The target was the sensory rhodopsin transducer from Hymenobacteraceae, or possibly one domain of it.

Target sequence: MKSKTYGKKSWAFAGGCIPVDSTGKEPDYVSQEVLSILNTTPEEALVQLTFFYTDKEPVGGYEIKVAPQRIRMFSINDLIDPQAVPLGVPYGGVLESNVPVVVQLTRQHTGQSALALMGITVYQADGNS

Starting nanobody, numbered sequentially like the target: QVQLVESGGGLVQPGGSLRLSCAASGSRFSFNAHGWYRQAPGKQRELVAHINVWGKIYYADSVKGRFTISRDNAKNTVYLQMNSLKPEDTAVYYCNESLFQSLRLARLLGDAGSSWGQGTQVTVSS

Co-folded model of the target and the binder:
């Protein structure tokens, strides 16, 4: 019939917020939001991110590349170009890719003595499902 | 602040050609998608052509085969080559720059993440 395709070219998430405070030993216990992108295709994934805020215009132009048949995980805390995502500020995001990818967002919050970890299901935004 | 300045419009006879240009400033041109829209008097603005950063191109059926969108990242400029012009192509043509690569997502989000030029008049008549 046809080759199996995993994922979608468009994703959205809401409820992002990089925690301001961290406790515990660095670097393992740094509060962060980690974006995980799986590329199962034979082509390089060229991914664009756009962030939305409560009180200013969206900021886009964040380019992420994921090699063919690989996963890439990175902290949103580490994105600085074109500008950093502010700590402690609510945000949402839209992710667009030239090839289908699978996306997960994970929050690690260590601002209290007990660790908190949260996986966030990212919404497929291309309107076809 | 993003600015888009269209040029190249004018009066042309049916069957003629025009090349529209849109010079962008105040944005990261190569990371944005670009499009040309048009609006005739009394009609809704309609998409004419669109190109994203990965080179995927869309044309409205009414212009397919006659119009060509292209861009030059070194000059921060997007173009619309318009050939075999017809009277029904008469409209104000607007340049658009969007943060979003998917035309579907850009339409869903409306004007969020989009910037527009002031427009250039194209008139096709004898």
């Amino acid at each position: 019939m046809k080759s199996k395709t995993y994922g979608k070219k468009s994703w959205a998430f809401a409820g992002g917020c990089i925690p301001v405070d961290s406790t515990g030993k660095e670097p393992d216990y740094v509060s962060q939001e980690v974006l995980s992108i799986l590329n199962t295709t034979p082509e390089e994934a060229l991914v664009q991110l756009t962030f939305f805020y409560t009180d200013k215009e969206p900021v886009g132009g964040y380019e992420i590349k994921v090699a063919p048949q690989r996963i890439r995980m990175f902290s949103i805390n580490d994105l600085i170009d074109p500008q950093a995502v502010p700590l402690g500020v609510p945000y949402g995001g839209v992710l667009e890719s030239n090839v289908p990818v699978v996306v997960q967002l994970t929050r690690q919050h260590t601002g209290q003595s007990a660790l908190a970890l949260m996986g966030i299901t990212v919404y497929q935004a291309d309107g076809n499902s | 602040q993003v600015q888009l300045v269209e040029s190249g419009g004018g009066l042309v006879q049916p069957g003629g050609s025009l090349r529209l240009s849109c010079a962008a400033s105040g944005s990261r041109f190569s990371f944005n998608a670009h499009g040309w829209y048009r609006q005739a008097p009394g009609k809704q603005r309609e998409l004419v052509a669109h190109i994203n950063v990965w080179g995927k191109i869309y044309y409205a059926d009414s212009v397919k085969g006659r119009f060509t969108i292209s861009r030059d990242n070194a000059k921060n400029t997007v173009y619309l080559q318009m050939n075999s012009l017809k009277p029904e192509d008469t409209a104000v043509y607007y340049c658009n720059e969007s943060l979003f690569q998917s035309l579907r997502l850009a339409r869903l989000l409306g004007d969020a993440g989009s910037s527009w030029g002031q427009g250039t008049q194209v008139t096709v008549s004898s």

Every structure and outcome described here was computed, and none was measured in a laboratory.

The first candidate carried R28V and L105P, and predicted affinity decreased. In CDR1, R28 had formed a salt bridge with target D81, hydrogen-bonded to the backbone of G61 and rested on P82. In CDR3, L105 had lain against target E96. Valine offers no charge and proline constrains the backbone, but the variant could not be placed reliably, leaving either explanation open.

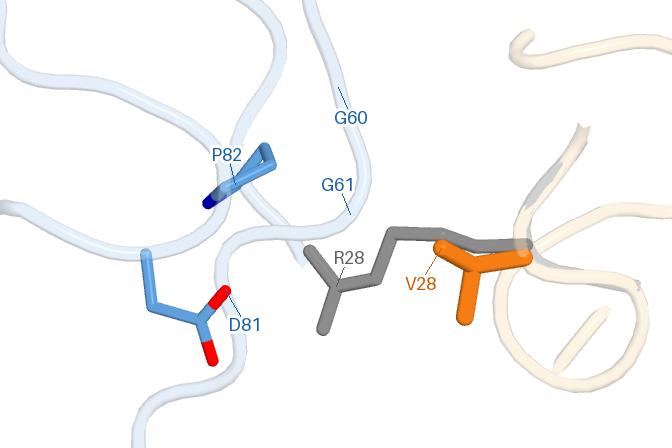
R28V overlaid on the earlier pose near target G61, D81 and P82, with the old side chain gray, the new orange and the target blue. Each close-up shows one of several predicted models, with close polar atoms joined by dashes; the discussion ignores those that don't recur across predictions.

With L105R and L109F, the modelled interface deteriorated. Arginine might have paired with target E96, and phenylalanine enlarged a CDR3 residue that only grazed target F52, yet no dependable binding geometry emerged.

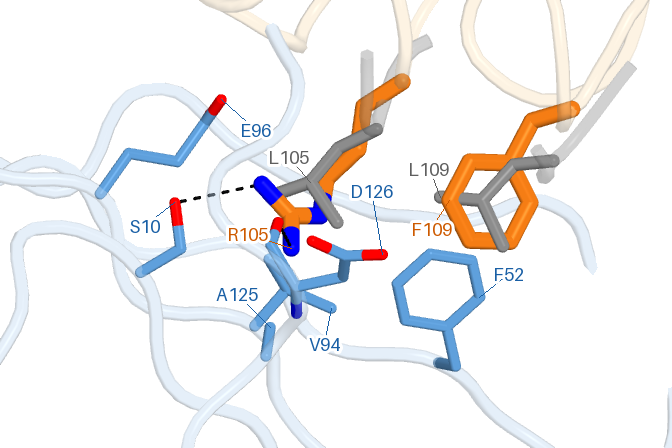
L105R and L109F near target F52, V94 and E96.

F100Y and Q101G together lowered predicted affinity. In CDR3, F100 had occupied a largely nonpolar strand surface at target T50, F52, V94 and E96, while Q101 lay against E96 and hydrogen-bonded to it through the backbone. An added hydroxyl or a more flexible loop may have been costly, although the new pose was too uncertain to tell.

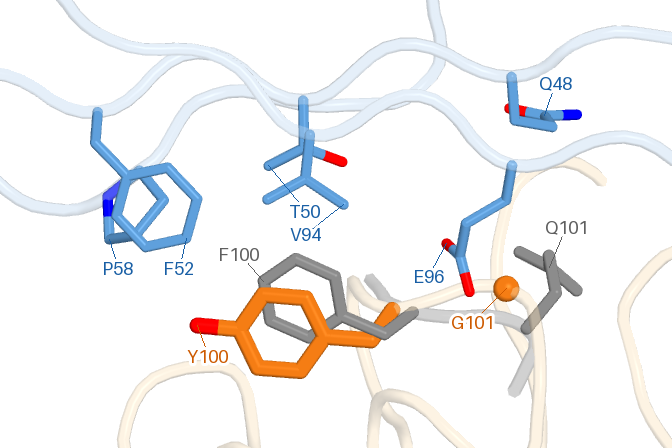
F100Y and Q101G overlaid on the earlier pose, with target T50, F52, V94 and E96.

The pairing of W54Y with R104T made the modelled interface deteriorate. The CDR2 tryptophan had covered target L46, E96, S97 and N98, and R104 in CDR3 had hydrogen-bonded to the backbone of target D126. Both replacements were smaller and may have lacked the reach, but their placement was unresolved.

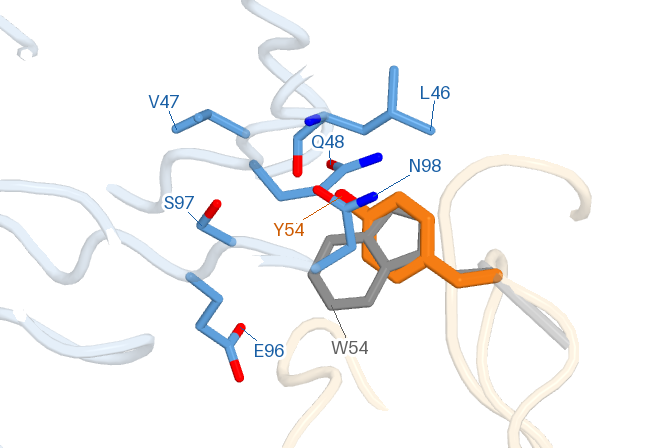
W54Y overlaid on the earlier pose beside target L46, E96, S97 and N98.

Predicted affinity fell with R28F and S102A, and no trustworthy pose was obtained. S102 in CDR3 had bonded to target E96 through its backbone, which alanine could in principle still do. Phenylalanine, however, could not reproduce the salt bridge to target D81.

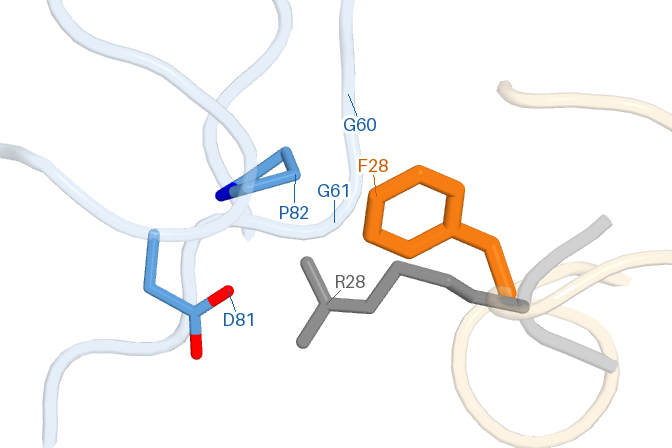
R28F overlaid on the earlier pose near target G61, D81 and P82.

A candidate combining F31Y, Q101N and R104Y gave a poorer modelled interface. It added a hydroxyl to the CDR1 ring resting on target G61, shortened the amide beside target E96 and removed the arginine that reached target D126. Without a settled pose, these effects could not be separated.

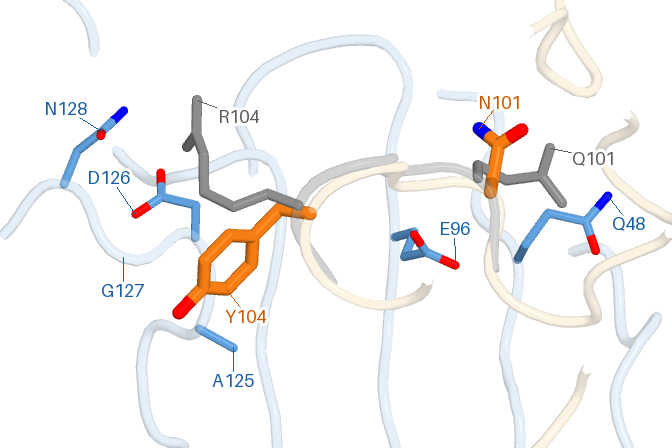
R104Y and Q101N overlaid on the earlier pose near target Q48, E96 and D126.

For L99I with F100W, predicted affinity decreased. L99 in CDR3 had contacted target P58, next to the surface occupied by F100. Both replacements remained hydrophobic, which suggested that shape mattered too, though the complex was too uncertain to reveal any clash.

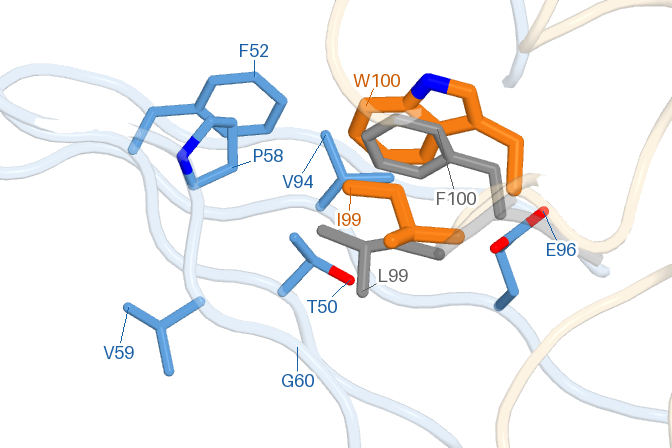
F100W and L99I near target T50, F52, P58 and V94.

The modelled interface deteriorated under L99F and R104V. A ring may have been too bulky beside target P58, and valine could not supply the side-chain hydrogen bond to target D126. No reliable pose was available to check either idea.

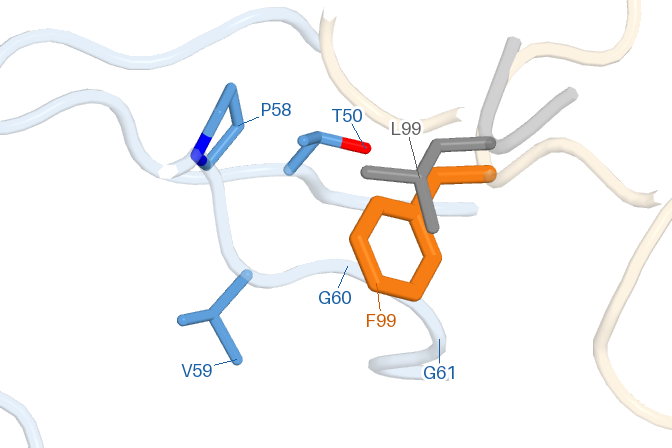
L99F near target T50, P58 and G60.

R28F returned alongside L109D, and predicted affinity dropped. The binder lost its charged partner for target D81 and acquired a carboxylate near the nonpolar target F52. Its position was again indeterminate, and the starting design remained the incumbent.

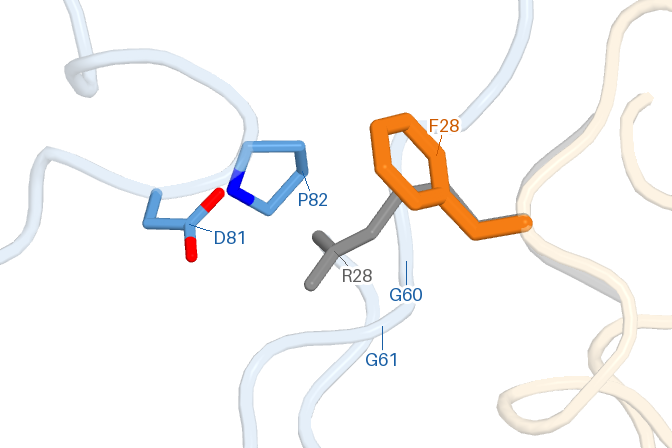
R28F overlaid on the earlier pose, with target G60, G61, D81 and P82.

With S102R and A112I, the modelled interface improved. R102 kept the backbone hydrogen bond to target E96 and added bonds to target S10 and the backbone of S97. It also lay against target K9, despite their like charges. In CDR3, I112 reached target P58, whereas alanine had made no lasting contact. Either larger side chain could have contributed, and both were carried forward in the new incumbent.

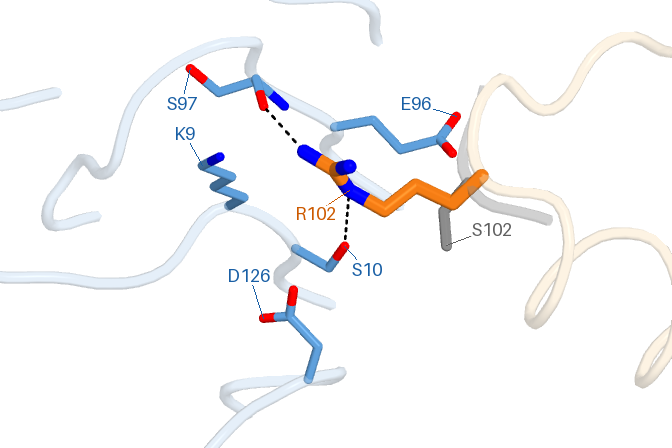
S102R among target K9, S10, E96 and S97.

Adding K56E and R104E increased predicted affinity. Neither K56 in CDR2 nor R104 had a persistent contact in the incumbent, and the glutamates only brushed target N98 and N128, respectively. Binder V53 meanwhile lost its contact with target Q48. The contacts did not explain the gain, although the lower net charge may have mattered. This candidate became the incumbent.

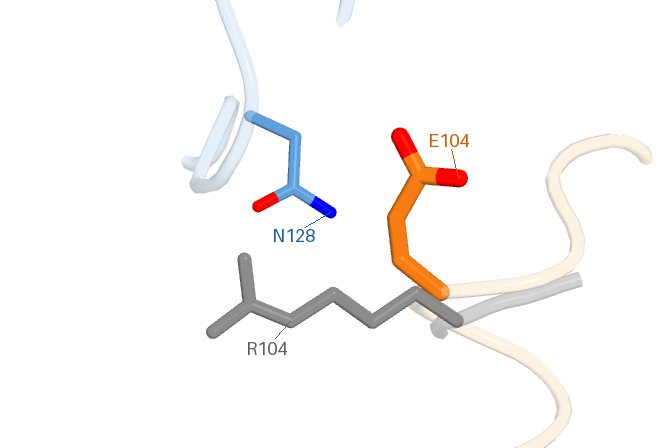
R104E near target N128.

Q101N with the reversion R102S caused a large decrease in predicted affinity. Both positions kept their backbone bonds to target E96, and serine added another hydrogen bond to it. However, N101 no longer lay against E96, S102 lacked the contacts with target K9 and S97, and binder W54 lost a hydrogen bond that it had been making to the backbone of target L46. Backbone bonding alone appeared insufficient to make up for shorter side chains.

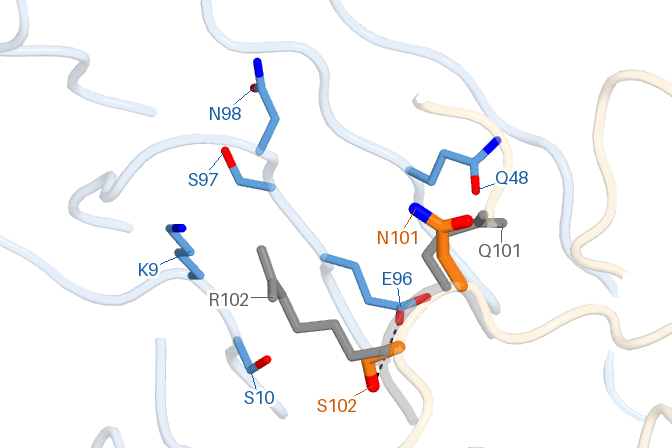
R102S and Q101N near target K9, Q48, E96 and S97.

On introducing W54Y, Q101T and I112T, the modelled interface deteriorated sharply. Tyrosine lacks the indole that had spanned target L46, E96, S97 and N98, and the threonines shortened the side chains against target E96 and P58. Lost surface coverage was a plausible cause, but no credible pose remained.

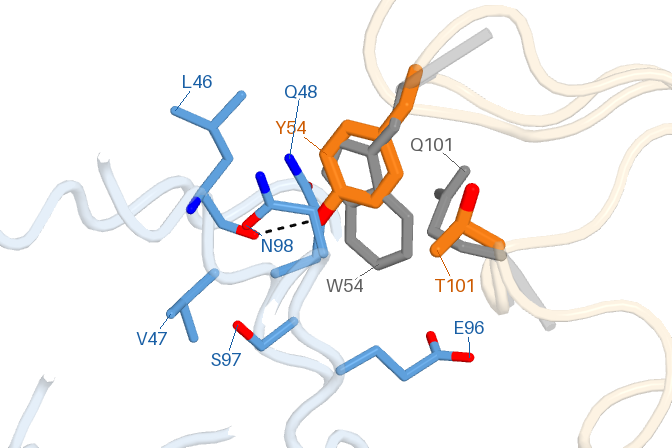
W54Y and Q101T near target L46, Q48, E96 and N98.

Predicted affinity fell steeply for R28N, F100Y and L105M. N28 scarcely reached target G61 and gave up the contacts with D81 and P82. Y100 stayed on target T50 and F52 but lost V94 and E96, while M105 preserved the leucine's contact with E96. The losses pointed to positions 28 and 100 without distinguishing between them.

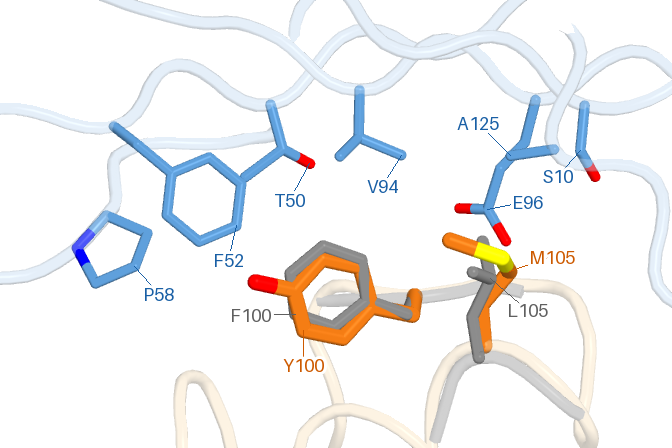
F100Y and L105M near target T50, F52, V94 and E96.

Combining F100Y with L109D produced a far poorer modelled interface, with no well-defined pose. Both mutations brought polar groups toward target F52, where shedding their water may have been unfavorable. The incumbent was retained.

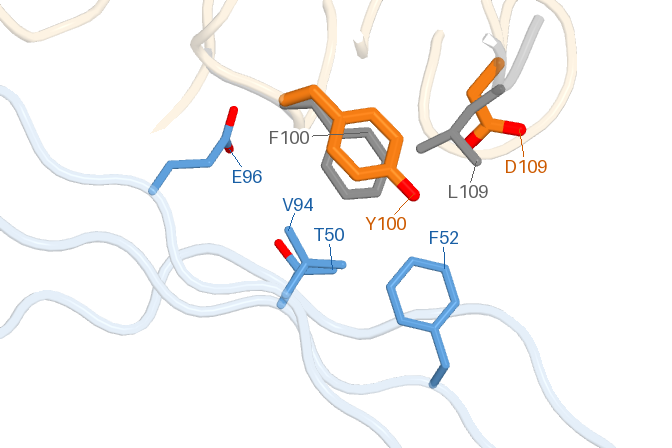
F100Y and L109D near target T50, F52 and V94.

F31T, L105V and A106I raised predicted affinity. T31 touched target G61 and E63, as phenylalanine had in the incumbent, and V105 stayed against target E96. Position 106 in CDR3 made no stable contact before or after. Elsewhere, binder V53 and W54 gained contact with target Q48, and I112 moved from target P58 to F52, while R28 and W54 lost their hydrogen bonds to the target backbone. The gain may have reflected a resettling of the loops, and all three mutations were kept.

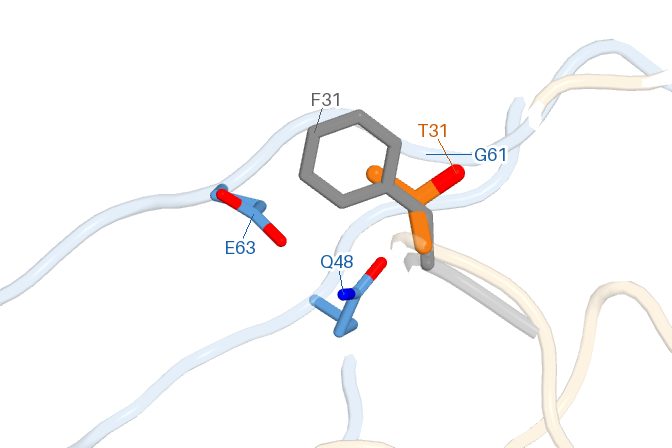
F31T beside target G61 and E63.

This candidate was the best overall, with a confidently modelled interface far better than that of the start. It carried F31T, K56E, S102R, R104E, L105V, A106I and A112I.

Final sequence: QVQLVESGGGLVQPGGSLRLSCAASGSRFSTNAHGWYRQAPGKQRELVAHINVWGEIYYADSVKGRFTISRDNAKNTVYLQMNSLKPEDTAVYYCNESLFQRLEVIRLLGDIGSSWGQGTQVTVSS

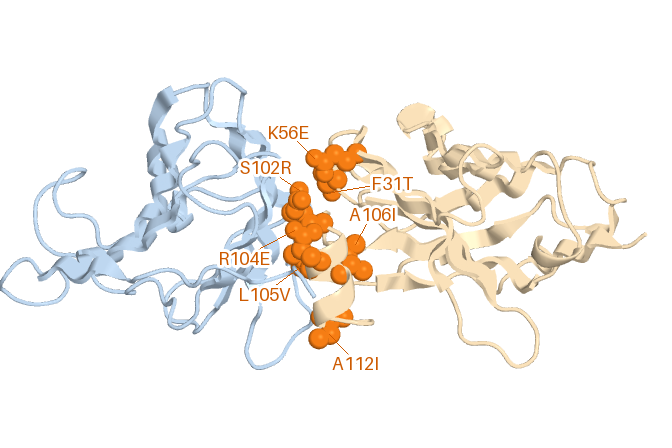
The final complex, with the target pale blue, the binder pale orange and the side chains that differ from the start as orange spheres.

Taken together, the predictions favored a binder centered on the target's strand surface around E96. They favored phenylalanine at binder position 100 over target T50, F52 and V94, and tryptophan at 54 across target L46, Q48 and E96 to N98. Long polar side chains suited positions 101 and 102, with glutamine against target Q48 and E96, arginine reaching target S97, and both backbones bonding to E96. Arginine at 28 provided a partner for target D81. Aliphatic residues completed the interface, with V53 on target Q48, L99 on P58, V105 on E96 and I112 on F52. Position 31 accepted threonine, and 56 and 104 accepted glutamate.

The predictions disfavored candidates that replaced binder R28, W54, L99, F100 or Q101, even conservatively, or that put aspartate or phenylalanine at 109. Because no mutation was tested alone, these preferences rested on combinations rather than on isolated effects.